Scientist: The target is a TfoX N-terminal domain-containing protein from Actinomycetes, possibly just one domain of it: MPYDEQLAERVRAALAGRTVREVRMFGGLSFMVDERLTVAADSHGRLMLKIDPSRFDELVARPGAAQGEMRGRSMGPGWLVVDGTGTDSEDDLGRWVGEALAHRDSEG

The starting design is a 92-residue minibinder: MSEEELRRLLKRVVRRMVRRDGKGLGEKALDFVGIIFDAIEKAEEPEEAYGNLSYVKMGVREQYPPGDPAGELLIRIIEEAKRIIREFLASQ

Here is the predicted structure of the unmutated complex.
Amino acid sequence: MPYDEQLAERVRAALAGRTVREVRMFGGLSFMVDERLTVAADSHGRLMLKIDPSRFDELVARPGAAQGEMRGRSMGPGWLVVDGTGTDSEDDLGRWVGEALAHRDSEG
Amino acid sequence: MSEEELRRLLKRVVRRMVRRDGKGLGEKALDFVGIIFDAIEKAEEPEEAYGNLSYVKMGVREQYPPGDPAGELLIRIIEEAKRIIREFLASQ
């Protein structure tokens, strides 16, 4: 099943002005910001994002958010997945993408 | 070489490296070996296999500290598979 094209387009718009390379992975579409995986639109309409691990407990408590996993194994506190209830509005999507960008920008 | 032949080659190489160097791998590392096979098998085209493998490498780096023998083996396997894909793509 291909990635959610509507979510991918919304993410693309939220990343306007950044240097982004799009790469398919496991049926999803990843957005490489400065060659680092920053966010992805998966095949199930969820947003996956790399975050500041120290913010995990706060962010995972927000609507629609959950621990990022790979084949049932936790990817640690630096990865979050957000379903459609958490990205429904453009403001919510923008805040999630903003968290990932802030983390990547702080890493240099 | 065809894309199906590439897929078979990649799986053969991964199996050989695991058989040769993977004696005593624990359950977590064997799970990643399975994910590496999935990355190859489930890709619709070579570039997606490359992307899948790059993603798996990031998972390995999250789960293993630098220098851990199991993590280092998994990364070596992933990088060898990616090298073969790059050579295939360059030859097209």

How does it sit?

Colleague: Helix 3 lies against a hydrophobic patch that includes the target's Met25, Phe26, Met75 and Trp79. Helix 2 meets the target loop carrying Met70, Arg71 and Arg73, and the binder loop between these helices faces the target's Arg24. All structures and binding effects here are predictions; none of these binders has been made or assayed.

Scientist: With that as the baseline, what does I35M do?

Colleague: The binder's Ile35 rests against the target's Met70 and Arg71. The modelled interaction is essentially unchanged, so isoleucine stays. Methionine touches the same residues and seems to offer equivalent packing.

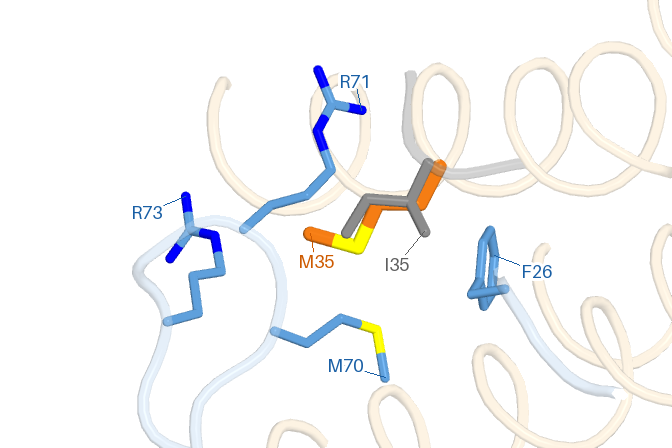
I35M near the target's Phe26, Met70, Arg71 and Arg73, with the old side chain gray, the new one orange and target residues blue. In every panel, a dashed line is a polar contact in that particular model; a bond that most other predictions lack is treated as absent in the text.

Scientist: And E45D?

Colleague: Glu45, in the binder's loop, forms a salt bridge with the target's Arg24. The modelled interaction gets much stronger, and this becomes the baseline. Aspartate makes the same bridge, so the contacts don't explain the gain. Perhaps the shorter side chain loses less freedom on binding, or steadies the loop.

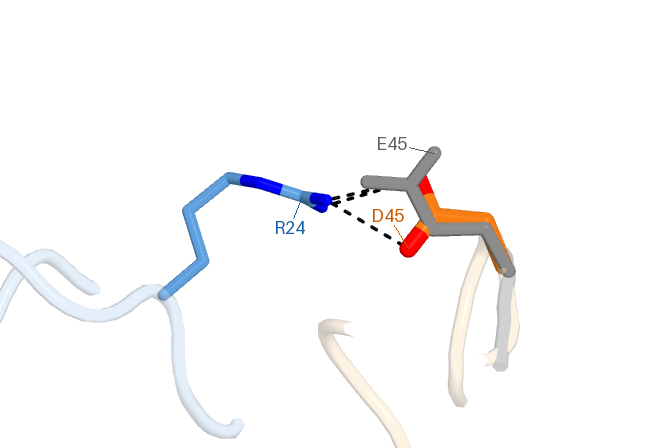
E45D beside the target's Arg24.

Scientist: What about the same exchange in helix 3, E48D?

Colleague: The binder's Glu48 lies against the target's Arg24, pairs with its charge and hydrogen-bonds to the target backbone at Gly27. The calculation strongly disfavors this substitution, and it is dropped. The binder can no longer be placed reliably, so its contacts are unknown. Aspartate may be too short to reach both partners.

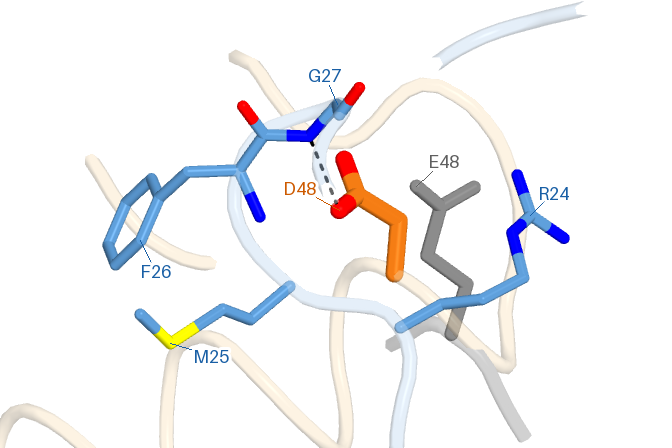
E48D with the target's Arg24, Met25, Phe26 and Gly27.

Scientist: How does K28L fare?

Colleague: The binder's Lys28 leans on the target's Arg73. Leucine is expected to hurt, so lysine remains. The contact survives, leaving the cause unclear, though a flexible polar side chain may suit this spot better.

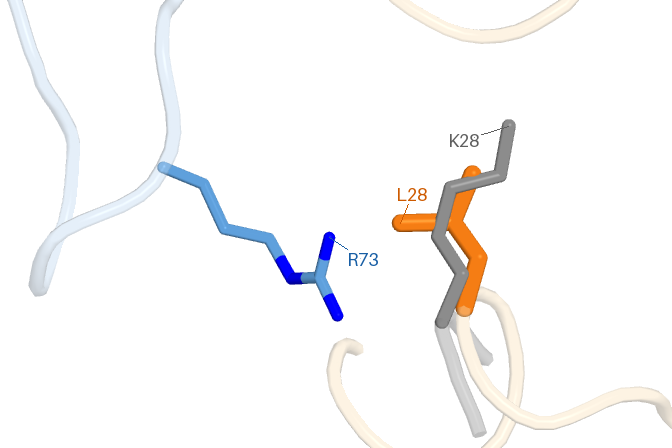
K28L next to the target's Arg73.

Scientist: What happens with N52S?

Colleague: The binder's Asn52 sits against the target's Met25 and Phe26, hydrogen-bonding to the latter's backbone. The modelled interface improves, and serine joins the baseline. It keeps those contacts, while the binder's Glu48 now touches the target's Met25, and the binder's Gly34 gains a backbone hydrogen bond to the target's Arg71. A smaller side chain probably lets the surfaces settle closer.

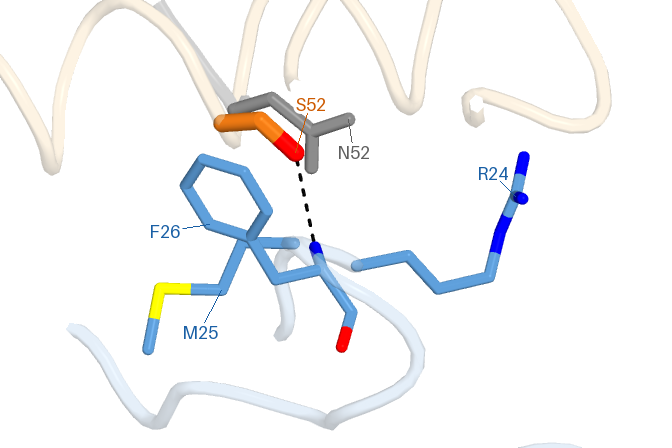
N52S with the target's Arg24, Met25 and Phe26.

Scientist: And next door, G51N?

Colleague: The binder's Gly51 only grazes the target strand at Val23, Arg24 and Met25. The modelled interface deteriorates sharply, so glycine stays. Asparagine contacts that strand's Val23 and hydrogen-bonds to its backbone at Arg24, and helix 2 gains contacts too. Those additions don't account for the loss; fitting and desolvating an amide may cost more than they return.

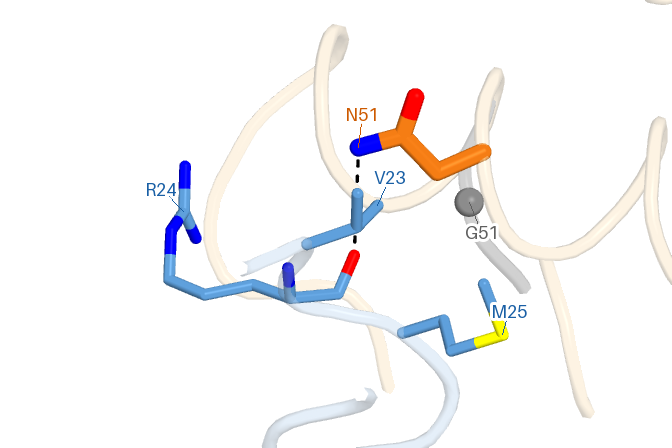
G51N facing the target's Val23, Arg24 and Met25.

Scientist: What does G59L do?

Colleague: The binder's Gly59 hardly reaches the target's Met70 and Met75. This step is favored by the calculation and carried forward. Leucine nestles against the target's Met75 and Trp79, plausibly filling a hydrophobic gap while stabilizing the helix. The binder's Ile35 also reaches the target's Phe26, and the binder's Glu62 pairs with the target's Lys50, though hydrogen bonds from binder residues Gly34 and Gln63 disappear.

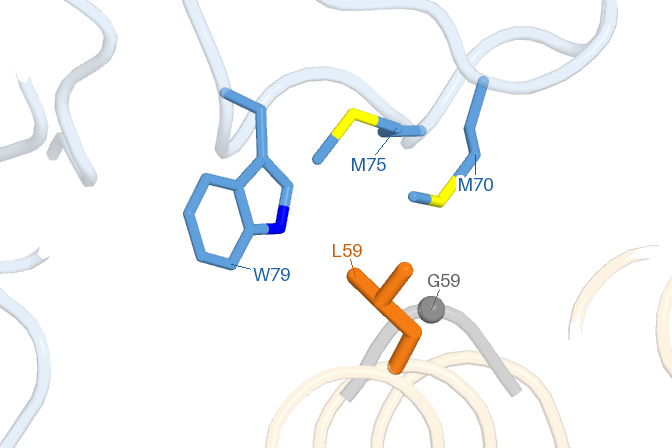
G59L among the target's Met70, Met75 and Trp79.

Scientist: With that leucine in place, how does G51N compare?

Colleague: The binder's Gly51 still just brushes the same strand. The modelled interaction gets weaker, and glycine is again retained. Asparagine touches the target's Val23 and Met25 and bonds to its Arg24 backbone, but the binder's Ser52, Tyr55 and Met58 each lose packing. The added bulk may prop helix 3 away.

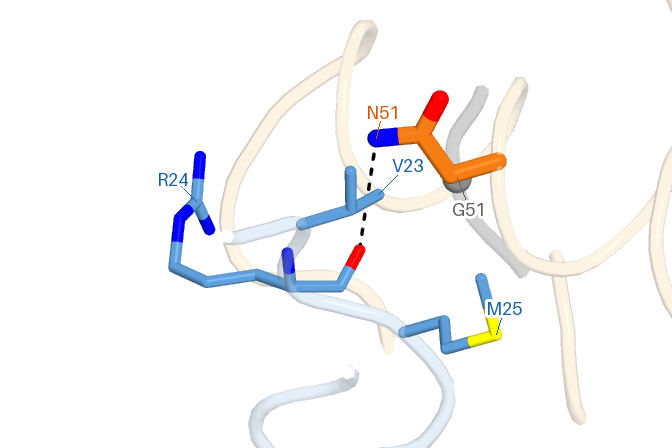
G51N alongside the target's Val23, Arg24 and Met25.

Scientist: What about A39V?

Colleague: The binder's Ala39 touches the target's Phe26. Valine is expected to hurt considerably and is left out. It still meets the ring, and the binder's Leu59 gains contact with the target's Met70, so the contacts give no clear cause. A beta-branched side chain may crowd the ring, and it suits a helix less well.

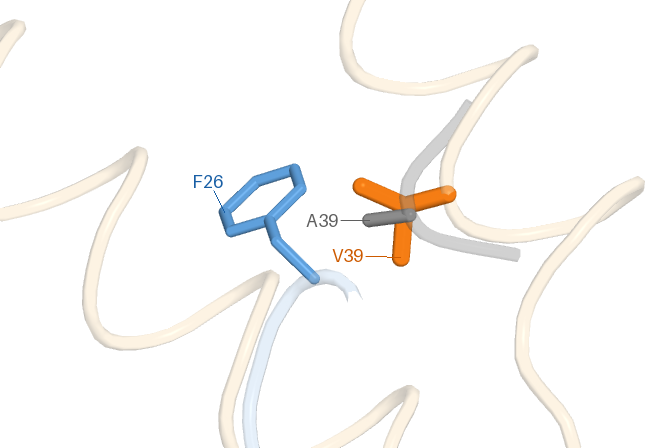
A39V against the target's Phe26.

Scientist: And D45P?

Colleague: The binder's Asp45 holds the loop's salt bridge to the target's Arg24. The modelled interaction gets far weaker, so aspartate stays. Proline makes no lasting target contact, and the binder's Glu62 loses its packing against the target's Trp79. The binder's Glu48 gains a hydrogen bond to the target's Phe26 backbone, which apparently cannot offset the lost charge pair or a reshaped loop.

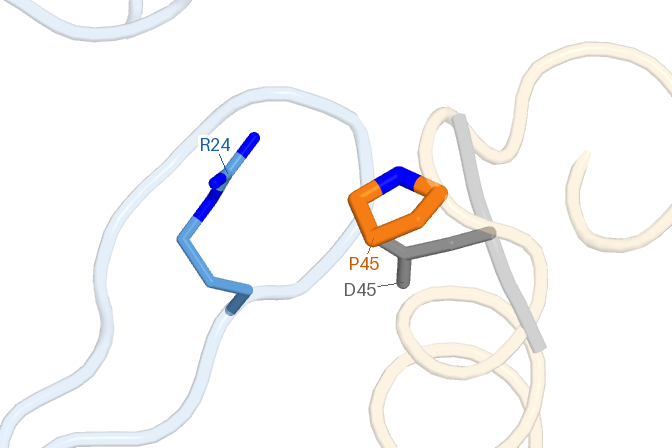
D45P near the target's Arg24.

Scientist: How does S52T turn out?

Colleague: The binder's Ser52 fits against the target's Met25 and Phe26 and bonds to the backbone there. Threonine is heavily disfavored by the calculation, and the baseline stands. It preserves those contacts, but the binder's Glu48 loses touch with the target's Met25. There is probably little room for the extra methyl branch so near the backbone.

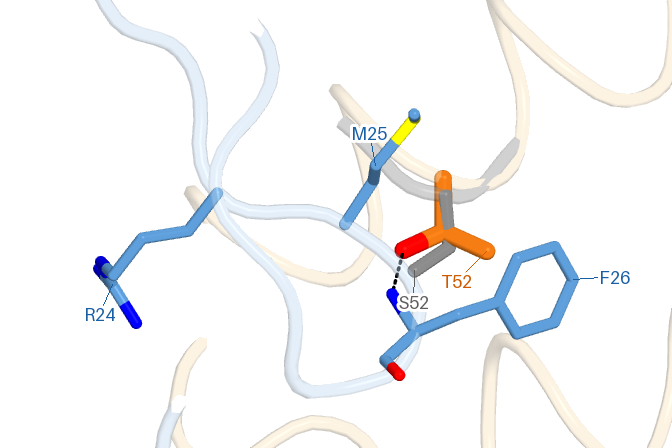
S52T with the target's Arg24, Met25 and Phe26.

Scientist: What follows from the charge reversal E27K?

Colleague: The binder's Glu27 has only glancing contact with the target's Arg73. Predicted binding holds about level, so glutamate remains. Lysine puts a positive charge near that arginine, but both may be free to turn toward solvent.

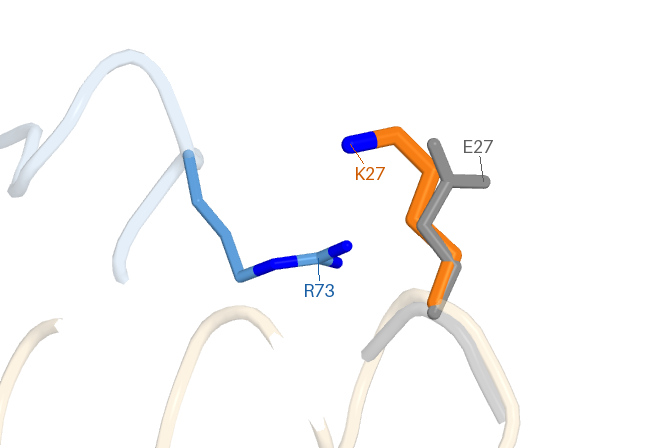
E27K beside the target's Arg73.

Scientist: And E41D?

Colleague: The binder's Glu41 has no consistent partner on the target. The calculation shows no real preference, leaving the baseline as it is. Aspartate finds no partner either, which likely explains the indifference.

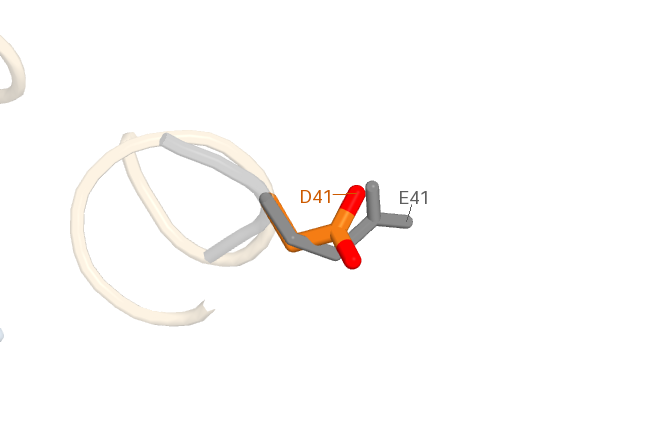
E41D, with no target residue near enough to draw.

Scientist: What does Y55V do?

Colleague: The binder's Tyr55 spans the target's Met25, Phe26, Leu37, Met48, Met70 and Trp79. The modelled interface deteriorates, and tyrosine is kept. Of those residues, valine reaches only Met25 and Leu37, and the binder's Glu62 loses its bridge to the target's Lys50. Valine seems too small to cover the patch.

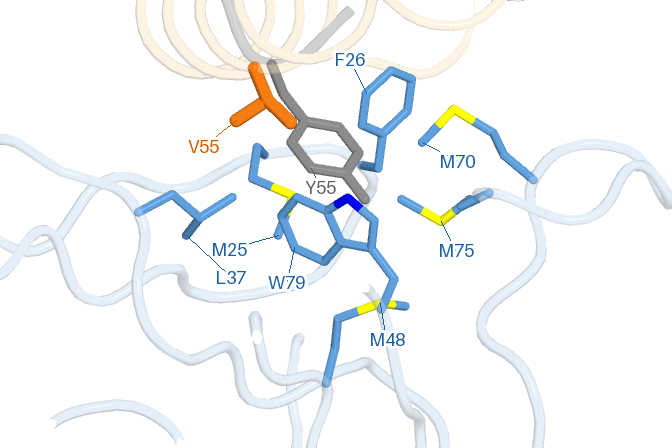
Y55V amid the target's Met25, Phe26, Leu37, Met48, Met70, Met75 and Trp79.

Scientist: How about D31F?

Colleague: The binder's Asp31 makes a salt bridge with the target's Arg73. This step is roughly neutral in the calculation and isn't adopted. Phenylalanine lies against the target's Met70, Arg71 and Arg73. The binder's Gly34 regains its hydrogen bond, while its Lys28 loses contact. New packing may about repay the lost bridge.

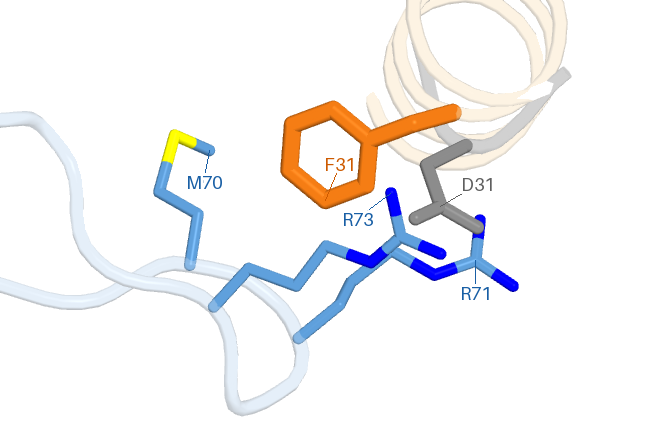
D31F by the target's Met70, Arg71 and Arg73.

Scientist: And E48Q?

Colleague: The binder's Glu48 now touches the target's Arg24 and Met25, retaining its salt bridge and its bond to the target's Gly27. The modelled interaction gets much weaker, so glutamate stays. Glutamine keeps the packing but loses the bridge, and bonds to the target backbone at Met25 instead. The binder's Ile35 and Tyr55 both come off the target's Phe26. Since glutamine has similar reach, the charge probably helps position the whole interface.

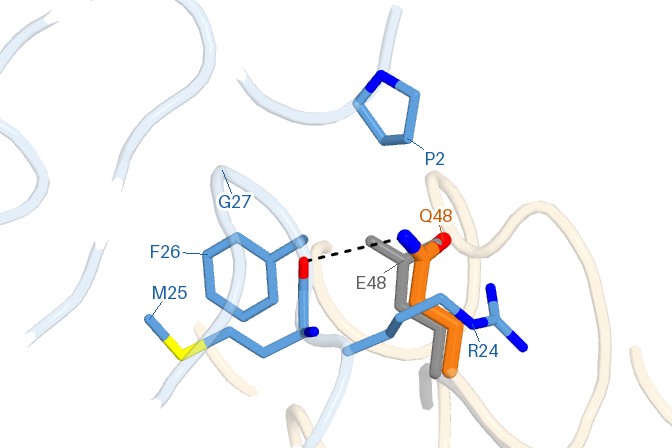
E48Q with the target's Arg24, Met25, Phe26 and Gly27.

Scientist: Which design comes out best overall?

Colleague: The one carrying E45D/N52S/G59L. Its modelled interaction is far stronger than the starting design's, and its interface is predicted with confidence. Its sequence is: MSEEELRRLLKRVVRRMVRRDGKGLGEKALDFVGIIFDAIEKAEDPEEAYGSLSYVKMLVREQYPPGDPAGELLIRIIEEAKRIIREFLASQ

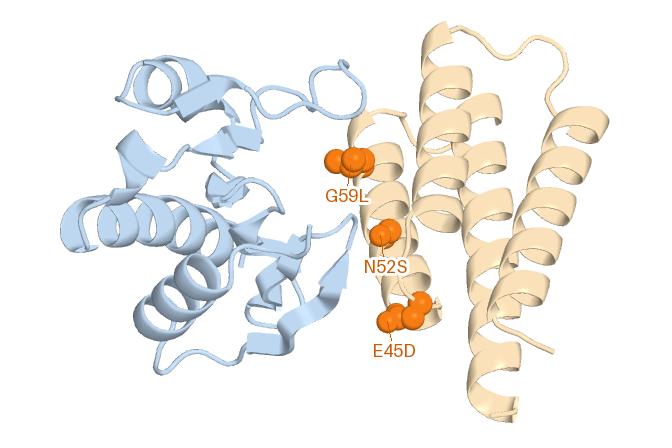
The final complex, with the target pale blue, the binder pale orange and the E45D/N52S/G59L side chains as orange spheres.

Scientist: So what does this target want from a binder?

Colleague: The predictions favor acidic side chains around the target's Arg24, each of a particular length: aspartate at binder position 45 and glutamate at 48. Near the target's Met25 and Phe26 they favor small residues, namely the binder's Ala39, Gly51 and hydrogen-bonding Ser52. Across the hydrophobic patch toward the target's Trp79 they favor bulk, supplied by the binder's Tyr55 and Leu59.

Binder positions 27, 31, 35 and 41 tolerate the substitutions tried, while 28 does better with lysine than leucine. The calculations argue against removing the charge at 45 or 48, shortening 48, enlarging 51, shrinking 55, or putting beta-branched residues at 39 or 52.